# Redesigning a minibinder for argininosuccinate lyase

The target is argininosuccinate lyase from an Ignavibacteria bacterium.

Target sequence: MKKAFYLAVFAVLFFAASQEVSAQAAQDFTLVNQTGVSIYQLHVSPSDTKMWGDDVLASGVLNSGTQTGIVFSPANEVCLYDIKVTDKDGSSLYWTGVDLCKYAEITLYYDFDKAEGTATFK

Starting binder sequence: QRLVHYSVVIEFDDDSMEMINRTATEDEAPASLEAVLASYDLERIRSVRVELPADREAVARALADVLAERLGGDPDRFQIELEDDFVPRFPARR

Predicted complex (target, then binder):
């Protein structure tokens, strides 16, 4: 919506104004892949279910050095989630009990020399 | 020697958080945890939580001793969580 102050001058603009309403769930987050490998599967499931749901990337691949938005629709009351990423060979790394109502940016790292996975949450 | 997988969850004073996944032998797990903590400025740390499998209580006690020593013995600054369904992390690549 640009401006209502032109209302008296441009009646034709009255029909062009459509305000886009952004509905964002508290659990929406950005996933940043800095692991050095491509992520082929991503699972994000409520911690209390102790079960993995469907792969939220579907047929997509999240290459190292890239990021994607993960959108929850509809919004819900669950804040604690488990996150699992899986590479092309089926190897997985996961983090449990992540408060997605508090953190909106997750960056994943992996140190191959130490065999150490790290995630930062902001 | 039996391997143990554990996670170190660090909450910082600025409300950011970091989760570090580790694998070590049970005898080396305390030194492994000390090495993780040595890479941080402990004054920036609000709290540390360590998570590991529920069948590793002796390891959990040894890790709690490391946390108590490094975090000044304040029980509000650390906790150990034993998880019944703790799943192993990535296998070593290559």
């Amino acid at each position: 919506m640009k401006k209502a102050f032109y209302l008296a001058v441009f009646a034709v603009l009255f029909f062009a104004a459509s305000q886009e309403v952004s509905a964002q769930a508290a659990q929406d987050f950005t996933l940043v892949n800095q692991t050095g490998v491509s992520i082929y599967q991503l699972h994000v499931s409520p911690s209390d279910t102790k079960m993995w749901g469907d792969d939220v990337l579907a047929s997509g691949v999240l290459n190292s050095g890239t990021q994607t938005g993960i959108v929850f629709s509809p919004a819900n009351e669950v804040c604690l989630y488990d996150i699992k990423v899986t590479d092309k060979d089926g190897s997985s790394l996961y983090w449990t009990g992540v408060d997605l109502c508090k953190y909106a940016e997750i960056t994943l790292y992996y140190d191959f020399d130490k065999a150490e996975g790290t995630a930062t949450f902001k | 020697q039996r391997l143990v997988h554990y996670s170190v969850v660090i909450e910082f004073d600025d409300d950011s958080m970091e989760m570090i996944n580790r694998t070590a032998t049970e005898d080396e797990a305390p030194a492994s945890l000390e090495a993780v903590l040595a890479s941080y400025d402990l004054e920036r740390i609000r709290s540390v939580r360590v998570e590991l499998p529920a069948d590793r209580e002796a390891v959990a006690r040894a890790l709690a001793d490391v946390l108590a020593e490094r975090l000044g013995g304040d029980p509000d600054r650390f906790q150990i969580e034993l998880e019944d369904d703790f799943v192993p992390r990535f296998p070593a690549r290559r």

All structures and effects on binding below are computed rather than measured, so treat them as plausible guesses.

## Round 1: S16A + V87T + F90Y

Ser16, on the binder's second strand, grazes target Phe121 and Lys122. In the binder's C-terminal loop, the backbones of Val87 and Phe90 hydrogen-bond to target Tyr94 and Ser92, respectively, and Phe90 rests against target Leu93 and Tyr110.

The variant is a poorer predicted binder, so the starting design remains the parent sequence. No reliable binding position emerges, and the blame cannot be assigned to any one substitution.

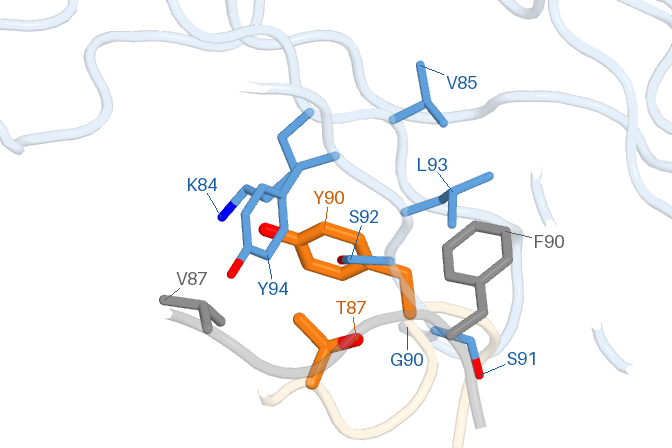
V87T and F90Y are overlaid on the parent's pose, with old side chains gray, new ones orange and target residues, including Ser92, Leu93 and Tyr94, blue. Here and below, any dashes link polar atoms that lie close in one sampled model; some don't hold up in repeat predictions, and the text doesn't count them.

## Round 2: N21F

Binder Asn21, on the second strand, pairs its backbone with target Gly117 and hydrogen-bonds through its side chain to the backbone of target Tyr94.

Phenylalanine makes a poorer predicted binder and is dropped. The variant cannot be placed with confidence, probably because the ring is bulkier than the amide and cannot replace its hydrogen bond.

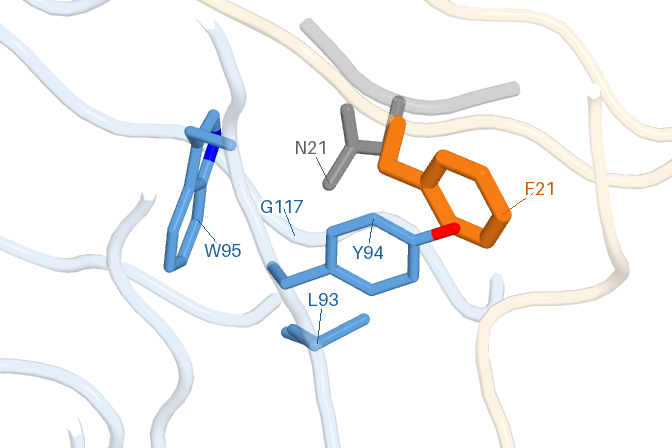
N21F is shown with target Leu93, Tyr94, Trp95 and Gly117.

## Round 3: M19E

On the same binder strand, Met19 nestles against target Trp95, Val98 and Phe121, and its backbone pairs with target Ala119.

The result is a poorer predicted binder with no dependable pose, and methionine stays. Pushing a carboxylate into this hydrophobic patch likely strips away its water with little compensation.

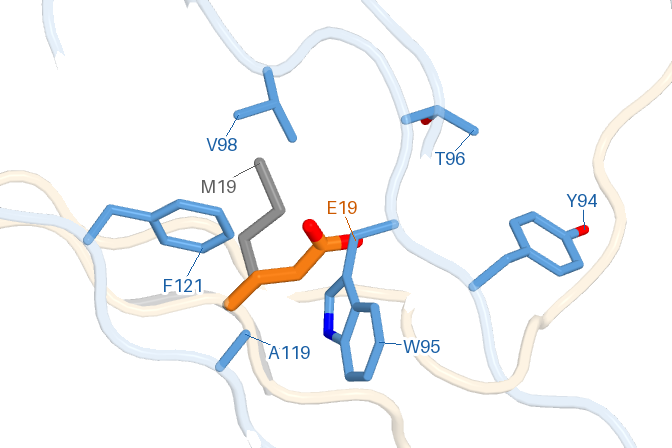
M19E is overlaid on the parent's pose near target Trp95, Val98 and Phe121.

## Round 4: R22Y

Farther along the strand, binder Arg22 lies against target Glu116 and forms a salt bridge with it.

With tyrosine, the design is a poorer predicted binder, so arginine is retained. The docking becomes uncertain, plausibly because a neutral ring cannot maintain the charge pair.

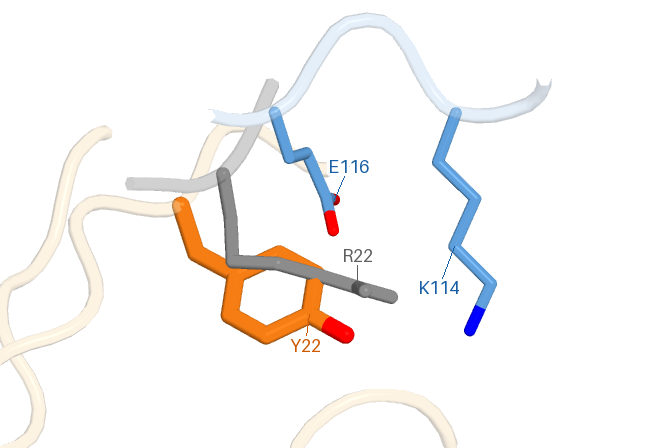
R22Y appears beside target Lys114 and Glu116.

## Round 5: R89K

Arg89, in the binder's C-terminal loop, leans on target Tyr94.

Lysine gives a comparable predicted binder, and the parent sequence stands. Lys89 keeps the contact, though binder Phe90 loses touch with target Leu93. Either long, positive side chain seems able to lie against the tyrosine.

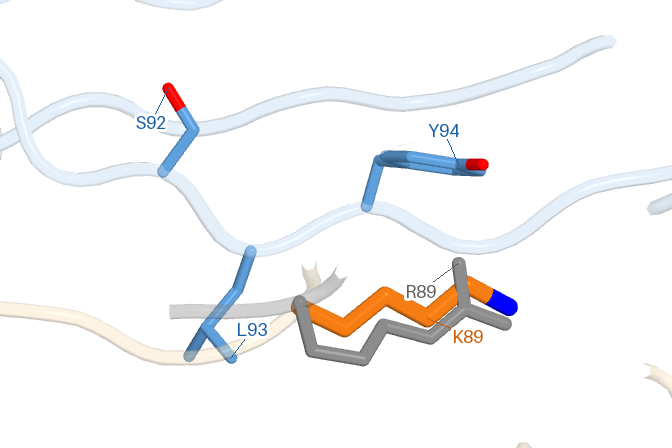
R89K is shown with target Ser92, Leu93 and Tyr94.

## Round 6: E18L

Back on the second strand, binder Glu18 sits against target Thr120.

This variant is about as good a predicted binder as its parent and is not adopted. Leu18 touches target Thr118 instead, while binder Asp15, Pro88 and Pro91 gain contacts with target Lys102, Tyr94 and Tyr110, respectively. Extra contacts do not necessarily improve a design.

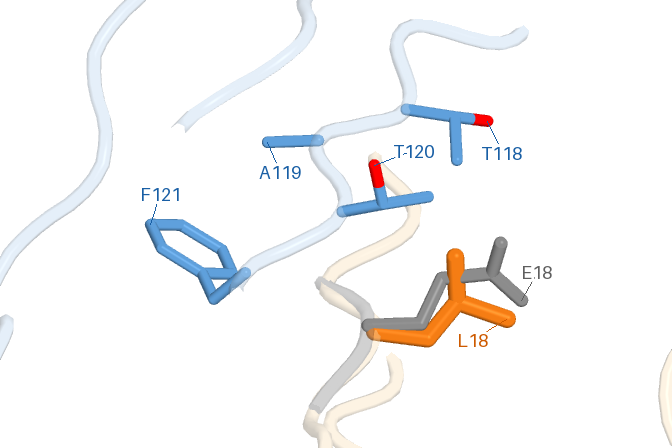
E18L faces the target stretch from Thr118 to Phe121.

## Round 7: E18D

The same binder glutamate, next to target Thr120, is now shortened by one carbon while keeping its charge.

The design is a better predicted binder and becomes the parent sequence. Asp18 still touches target Thr120, but the binder shifts, and its Phe90 loses the backbone bond to target Ser92 and the contact with target Tyr110. These contacts do not explain the gain.

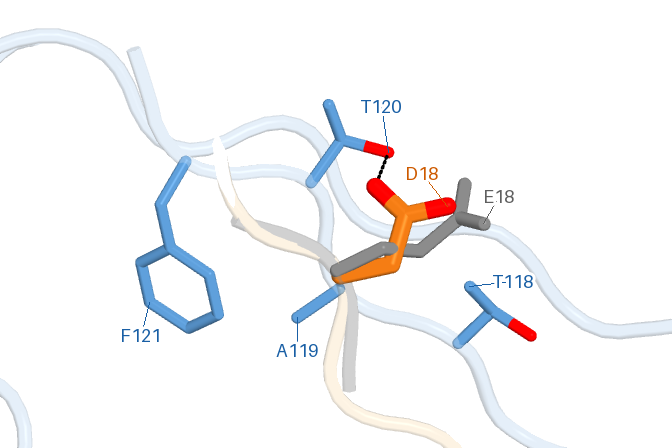
E18D is drawn with target Thr118, Ala119, Thr120 and Phe121.

## Round 8: I20P

Ile20, midway along the binder's second strand, contacts target Glu116 and Thr118.

Proline yields a better predicted binder and is carried forward. The pose shifts again, leaving Pro20 against target Thr118 alone. Proline often disrupts strands because it lacks a backbone NH, but here the flanking binder residues, Met19 and Asn21, do the pairing with the target. Its rigid ring may hold them in a favorable shape.

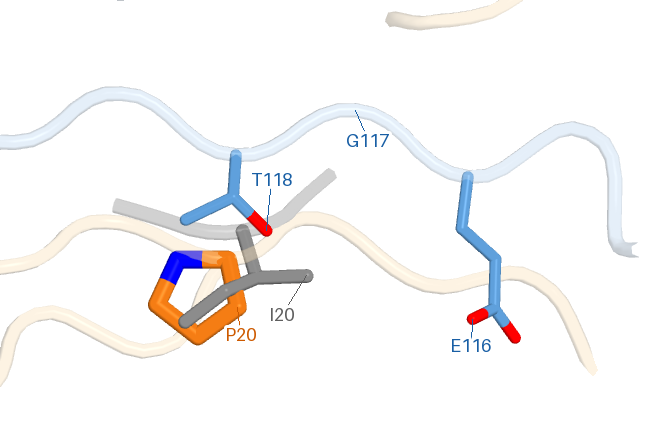
I20P is shown opposite target Glu116, Gly117 and Thr118.

## Round 9: P20T

Binder Pro20, resting on target Thr118, is exchanged for threonine, a common strand residue.

The variant is a poorer predicted binder and is set aside. Thr20 touches target Glu116 and hydrogen-bonds to target Thr118. Binder Asp18 also gains contacts, and binder Glu11 forms a salt bridge with target Lys102. The contacts do not account for the decline, which may reflect the loss of proline's rigidity.

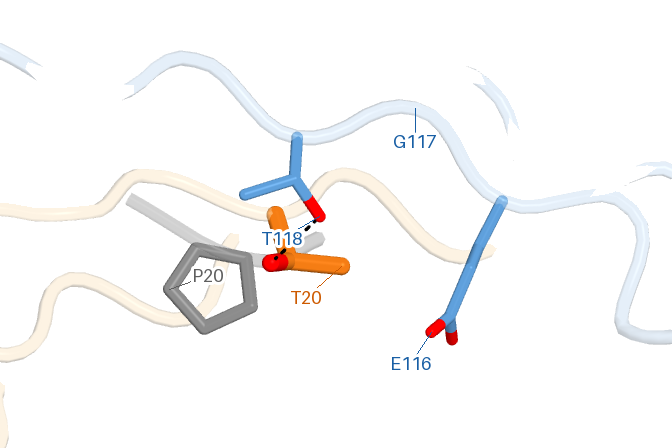
P20T appears with target Glu116, Gly117 and Thr118.

## Round 10: S16I + M19Y + A92G

Binder Ser16 brushes target Tyr103, Phe121 and Lys122, while Ala92 in the binder's loop has no consistent partner. Binder Met19 lies against target Trp95 and Phe121, and its backbone hydrogen-bonds to target Trp95 and Ala119.

Together the substitutions make a much poorer predicted binder, which is discarded. No trustworthy pose is found. Tyrosine may be too bulky and rigid for methionine's site, but its effect is not isolated here.

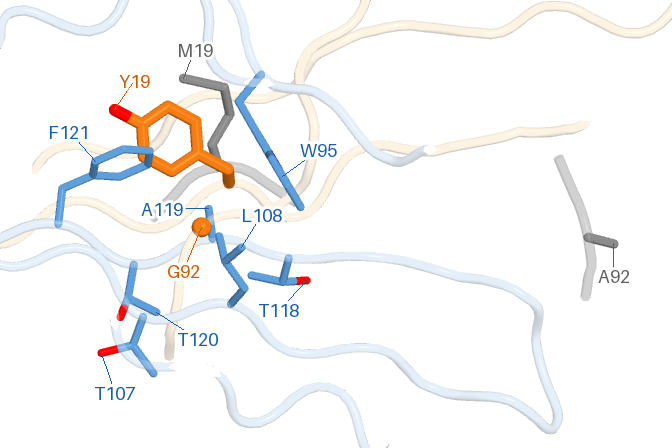
M19Y and A92G are overlaid on the parent's pose, with target residues including Trp95, Leu108 and Phe121.

## Round 11: P20Y

A large aromatic side chain replaces binder Pro20 at its contact with target Thr118.

This is a far poorer predicted binder, and proline stays. The binder has no convincing placement, perhaps because tyrosine both frees the backbone and fits awkwardly against the target strand.

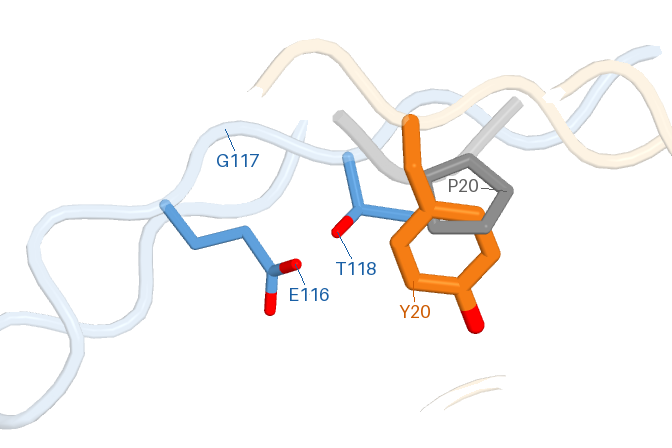
P20Y is drawn near target Glu116, Gly117 and Thr118.

## Round 12: M19E

This substitution returns in a parent sequence containing Asp18 and Pro20. Here binder Met19 contacts target Trp95 and Phe121 and pairs with target Ala119.

Glutamate makes a much poorer predicted binder and is again rejected. The pose is unreliable in both backgrounds, supporting the inference that this hydrophobic patch does not tolerate a negative charge.

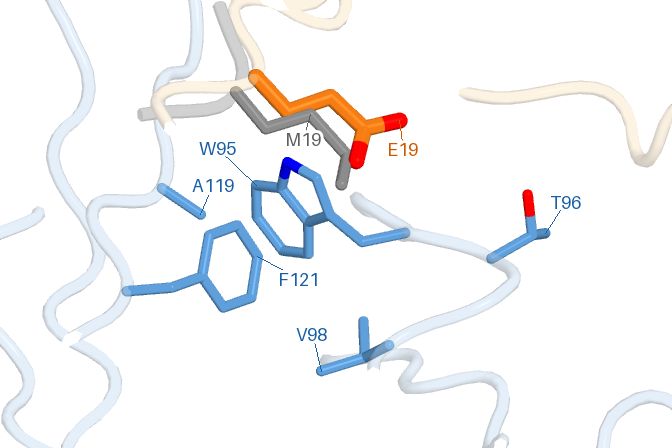
M19E is shown among target Trp95, Val98, Ala119 and Phe121.

## Round 13: P20R

Binder Pro20, which touches target Thr118, becomes a long, positively charged arginine.

The design is a poorer predicted binder, leaving the parent sequence unchanged. Arg20 forms a salt bridge with target Glu116 and a hydrogen bond with target Thr118, but binder Met19 loses its backbone bond to target Trp95. The new interactions apparently do not repay the loss of proline's backbone geometry.

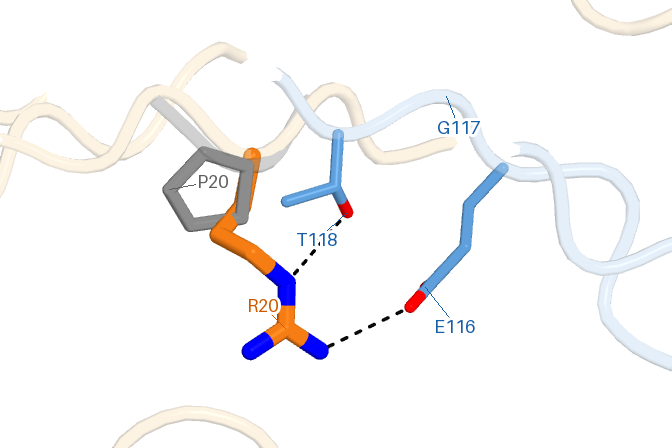
P20R appears opposite target Glu116, Gly117 and Thr118.

## Round 14: D85E

Asp85, in the binder's C-terminal loop, forms a salt bridge with target Lys50 in the starting design but only grazes it in the current parent.

Glutamate gives a better predicted binder and joins the parent sequence. Glu85 settles against target Lys50, probably helped by its longer reach, although no salt bridge is evident.

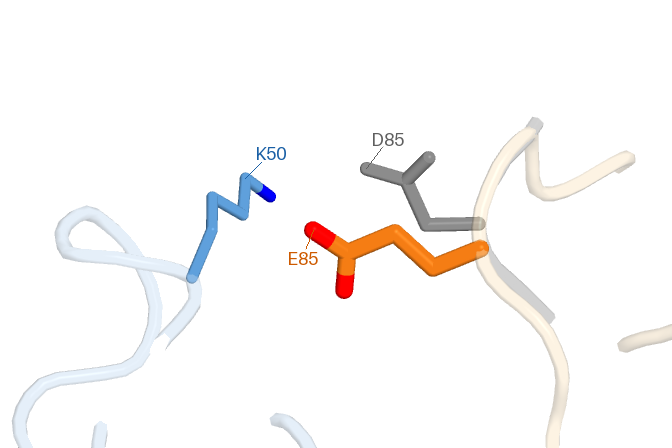
D85E is shown beside target Lys50.

## Round 15: P20K + R22N + R93Y

Binder Pro20 touches target Thr118, and binder Arg22 holds its salt bridge with target Glu116. Arg93, near the binder's C-terminus, now has no stable contact.

The combination is a poorer predicted binder and is not kept. Lys20 bridges to target Glu116 and hydrogen-bonds to target Thr118, while Tyr93 meets target Asp87, Tyr110 and Phe112. However, Asn22 scarcely reaches target Glu116, and binder Met19 loses its backbone bond to target Trp95. The losses along the strand may outweigh the gains.

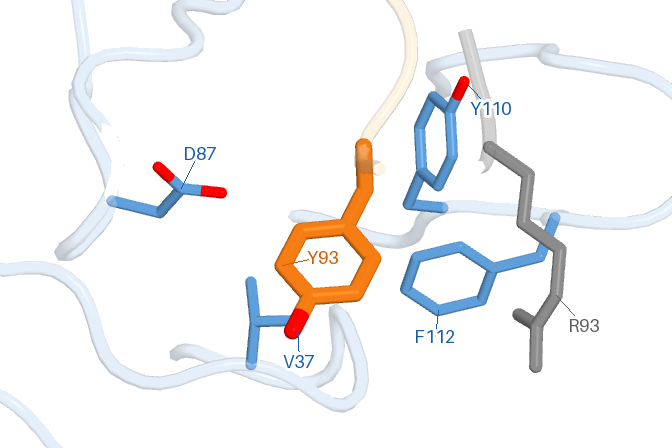
R93Y is shown with target Val37, Asp87, Tyr110 and Phe112, with the parent overlaid on the new pose.

## Round 16: P20E

This time binder Pro20, against target Thr118, gives way to a negatively charged residue.

The outcome is a far poorer predicted binder, so the parent sequence stands. Glu20 hydrogen-bonds to target Thr118 and binder Asp15 reaches target Lys102, but the bond from binder Met19 to target Trp95 disappears. Repulsion from nearby target Glu116 could explain why glutamate fares worse than arginine.

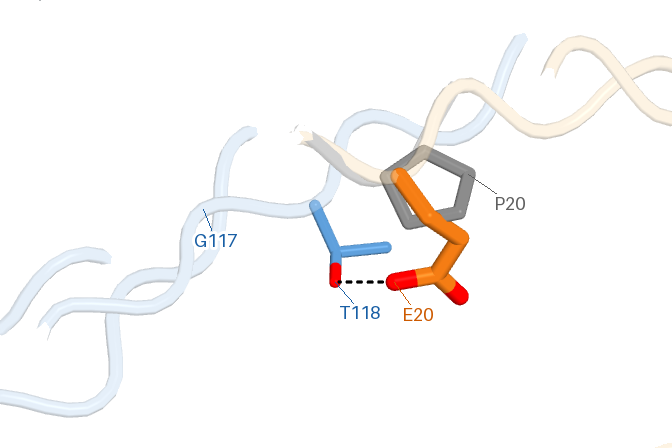
P20E is drawn with target Gly117 and Thr118.

## Round 17: D15E + P20R + T23P

All three positions lie on the binder's second strand. Asp15 hydrogen-bonds through its backbone to target Tyr103, Pro20 touches target Thr118, and Thr23 has no lasting contact.

This variant is a better predicted binder and becomes the parent sequence. Glu15 keeps the backbone bond and reaches target Lys102. Arg20 lies along target Thr118 and forms a salt bridge with target Glu116, while Pro23 meets target Ala115. Binder Met19 regains target Val98 but loses its bond to target Trp95.

Since P20R alone is unfavorable in round 13, the gain probably depends on D15E, T23P or both, perhaps by securing the strand's ends.

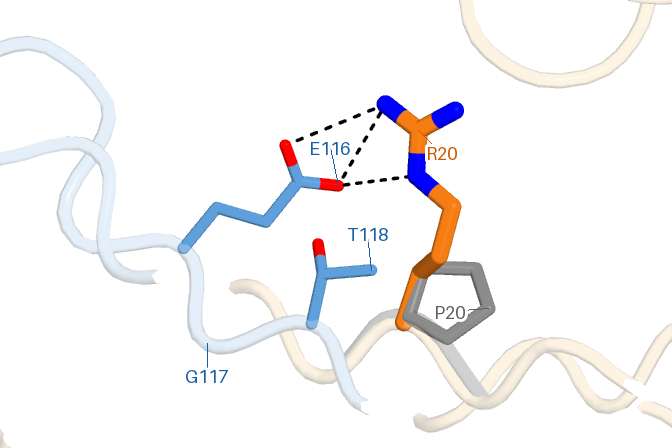
P20R is shown with target Glu116, Gly117 and Thr118.

## Round 18: R20Q

Binder Arg20 rests against target Glu116 and Thr118, pairing its charge with the glutamate.

Glutamine makes a poorer predicted binder, and arginine remains. Gln20 hydrogen-bonds to target Thr118 but cannot form the salt bridge, and binder Glu15 loses target Lys102. In this background, the positive charge seems to matter.

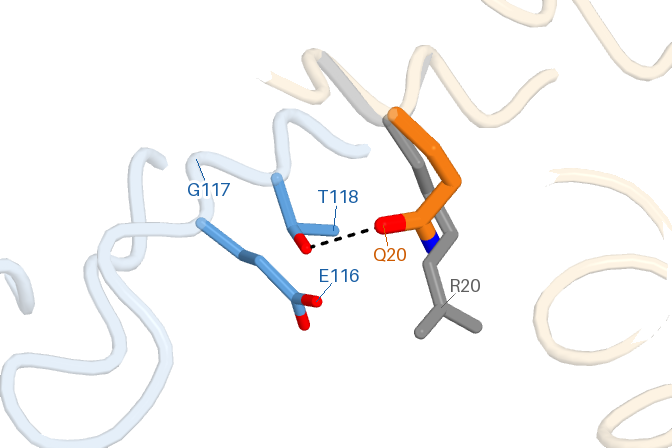
R20Q appears beside target Glu116, Gly117 and Thr118.

## The final design

The best design comes from round 17. It carries D15E + E18D + I20R + T23P + D85E and is a far better predicted binder than the start, with a confidently modelled interface.

Final binder sequence: QRLVHYSVVIEFDDESMDMRNRPATEDEAPASLEAVLASYDLERIRSVRVELPADREAVARALADVLAERLGGDPDRFQIELEDEFVPRFPARR

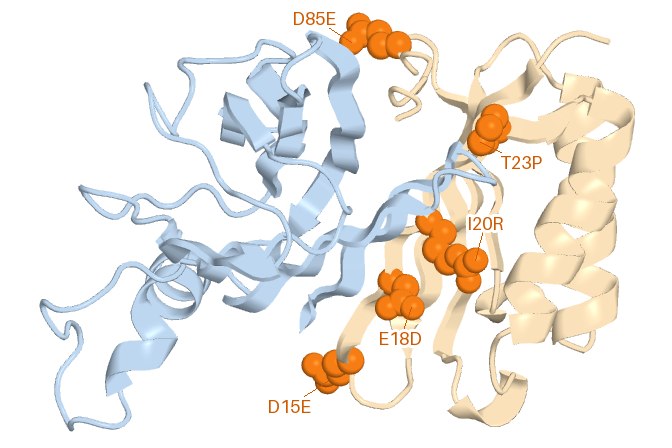
The final complex shows the target in pale blue and the binder in pale orange, with side chains that differ from the start as orange spheres.

## What this target wants from a binder

The predictions favor a binder strand whose residues 17, 19 and 21 pair with the backbones of target Phe121, Ala119 and Gly117. Flexible hydrophobic side chains suit the first two positions: Met17 covers target Tyr103 and Phe121, and Met19 fits against target Trp95, Val98 and Phe121. Position 21 appears to need a small hydrogen-bonding side chain, such as asparagine, for the backbone of target Tyr94.

Complementary charges surround this core. Binder Arg20 and Arg22 pair with target Glu116, while binder Glu11 and Glu15 meet target Lys102. Position 20 depends on context: proline beats every single substitution tried against it, yet arginine serves well alongside Glu15 and Pro23. Binder Asp18 and Glu85 are also favored, though neither is a steady contact in the final model, where the C-terminal loop holds on through a backbone bond from binder Val87 to target Tyr94.

The predictions argue against glutamate at binder positions 19 and 20, and against large aromatic rings at 20, 21 and 22. They also give little reward for extra contacts that come at the expense of the central strand's fit.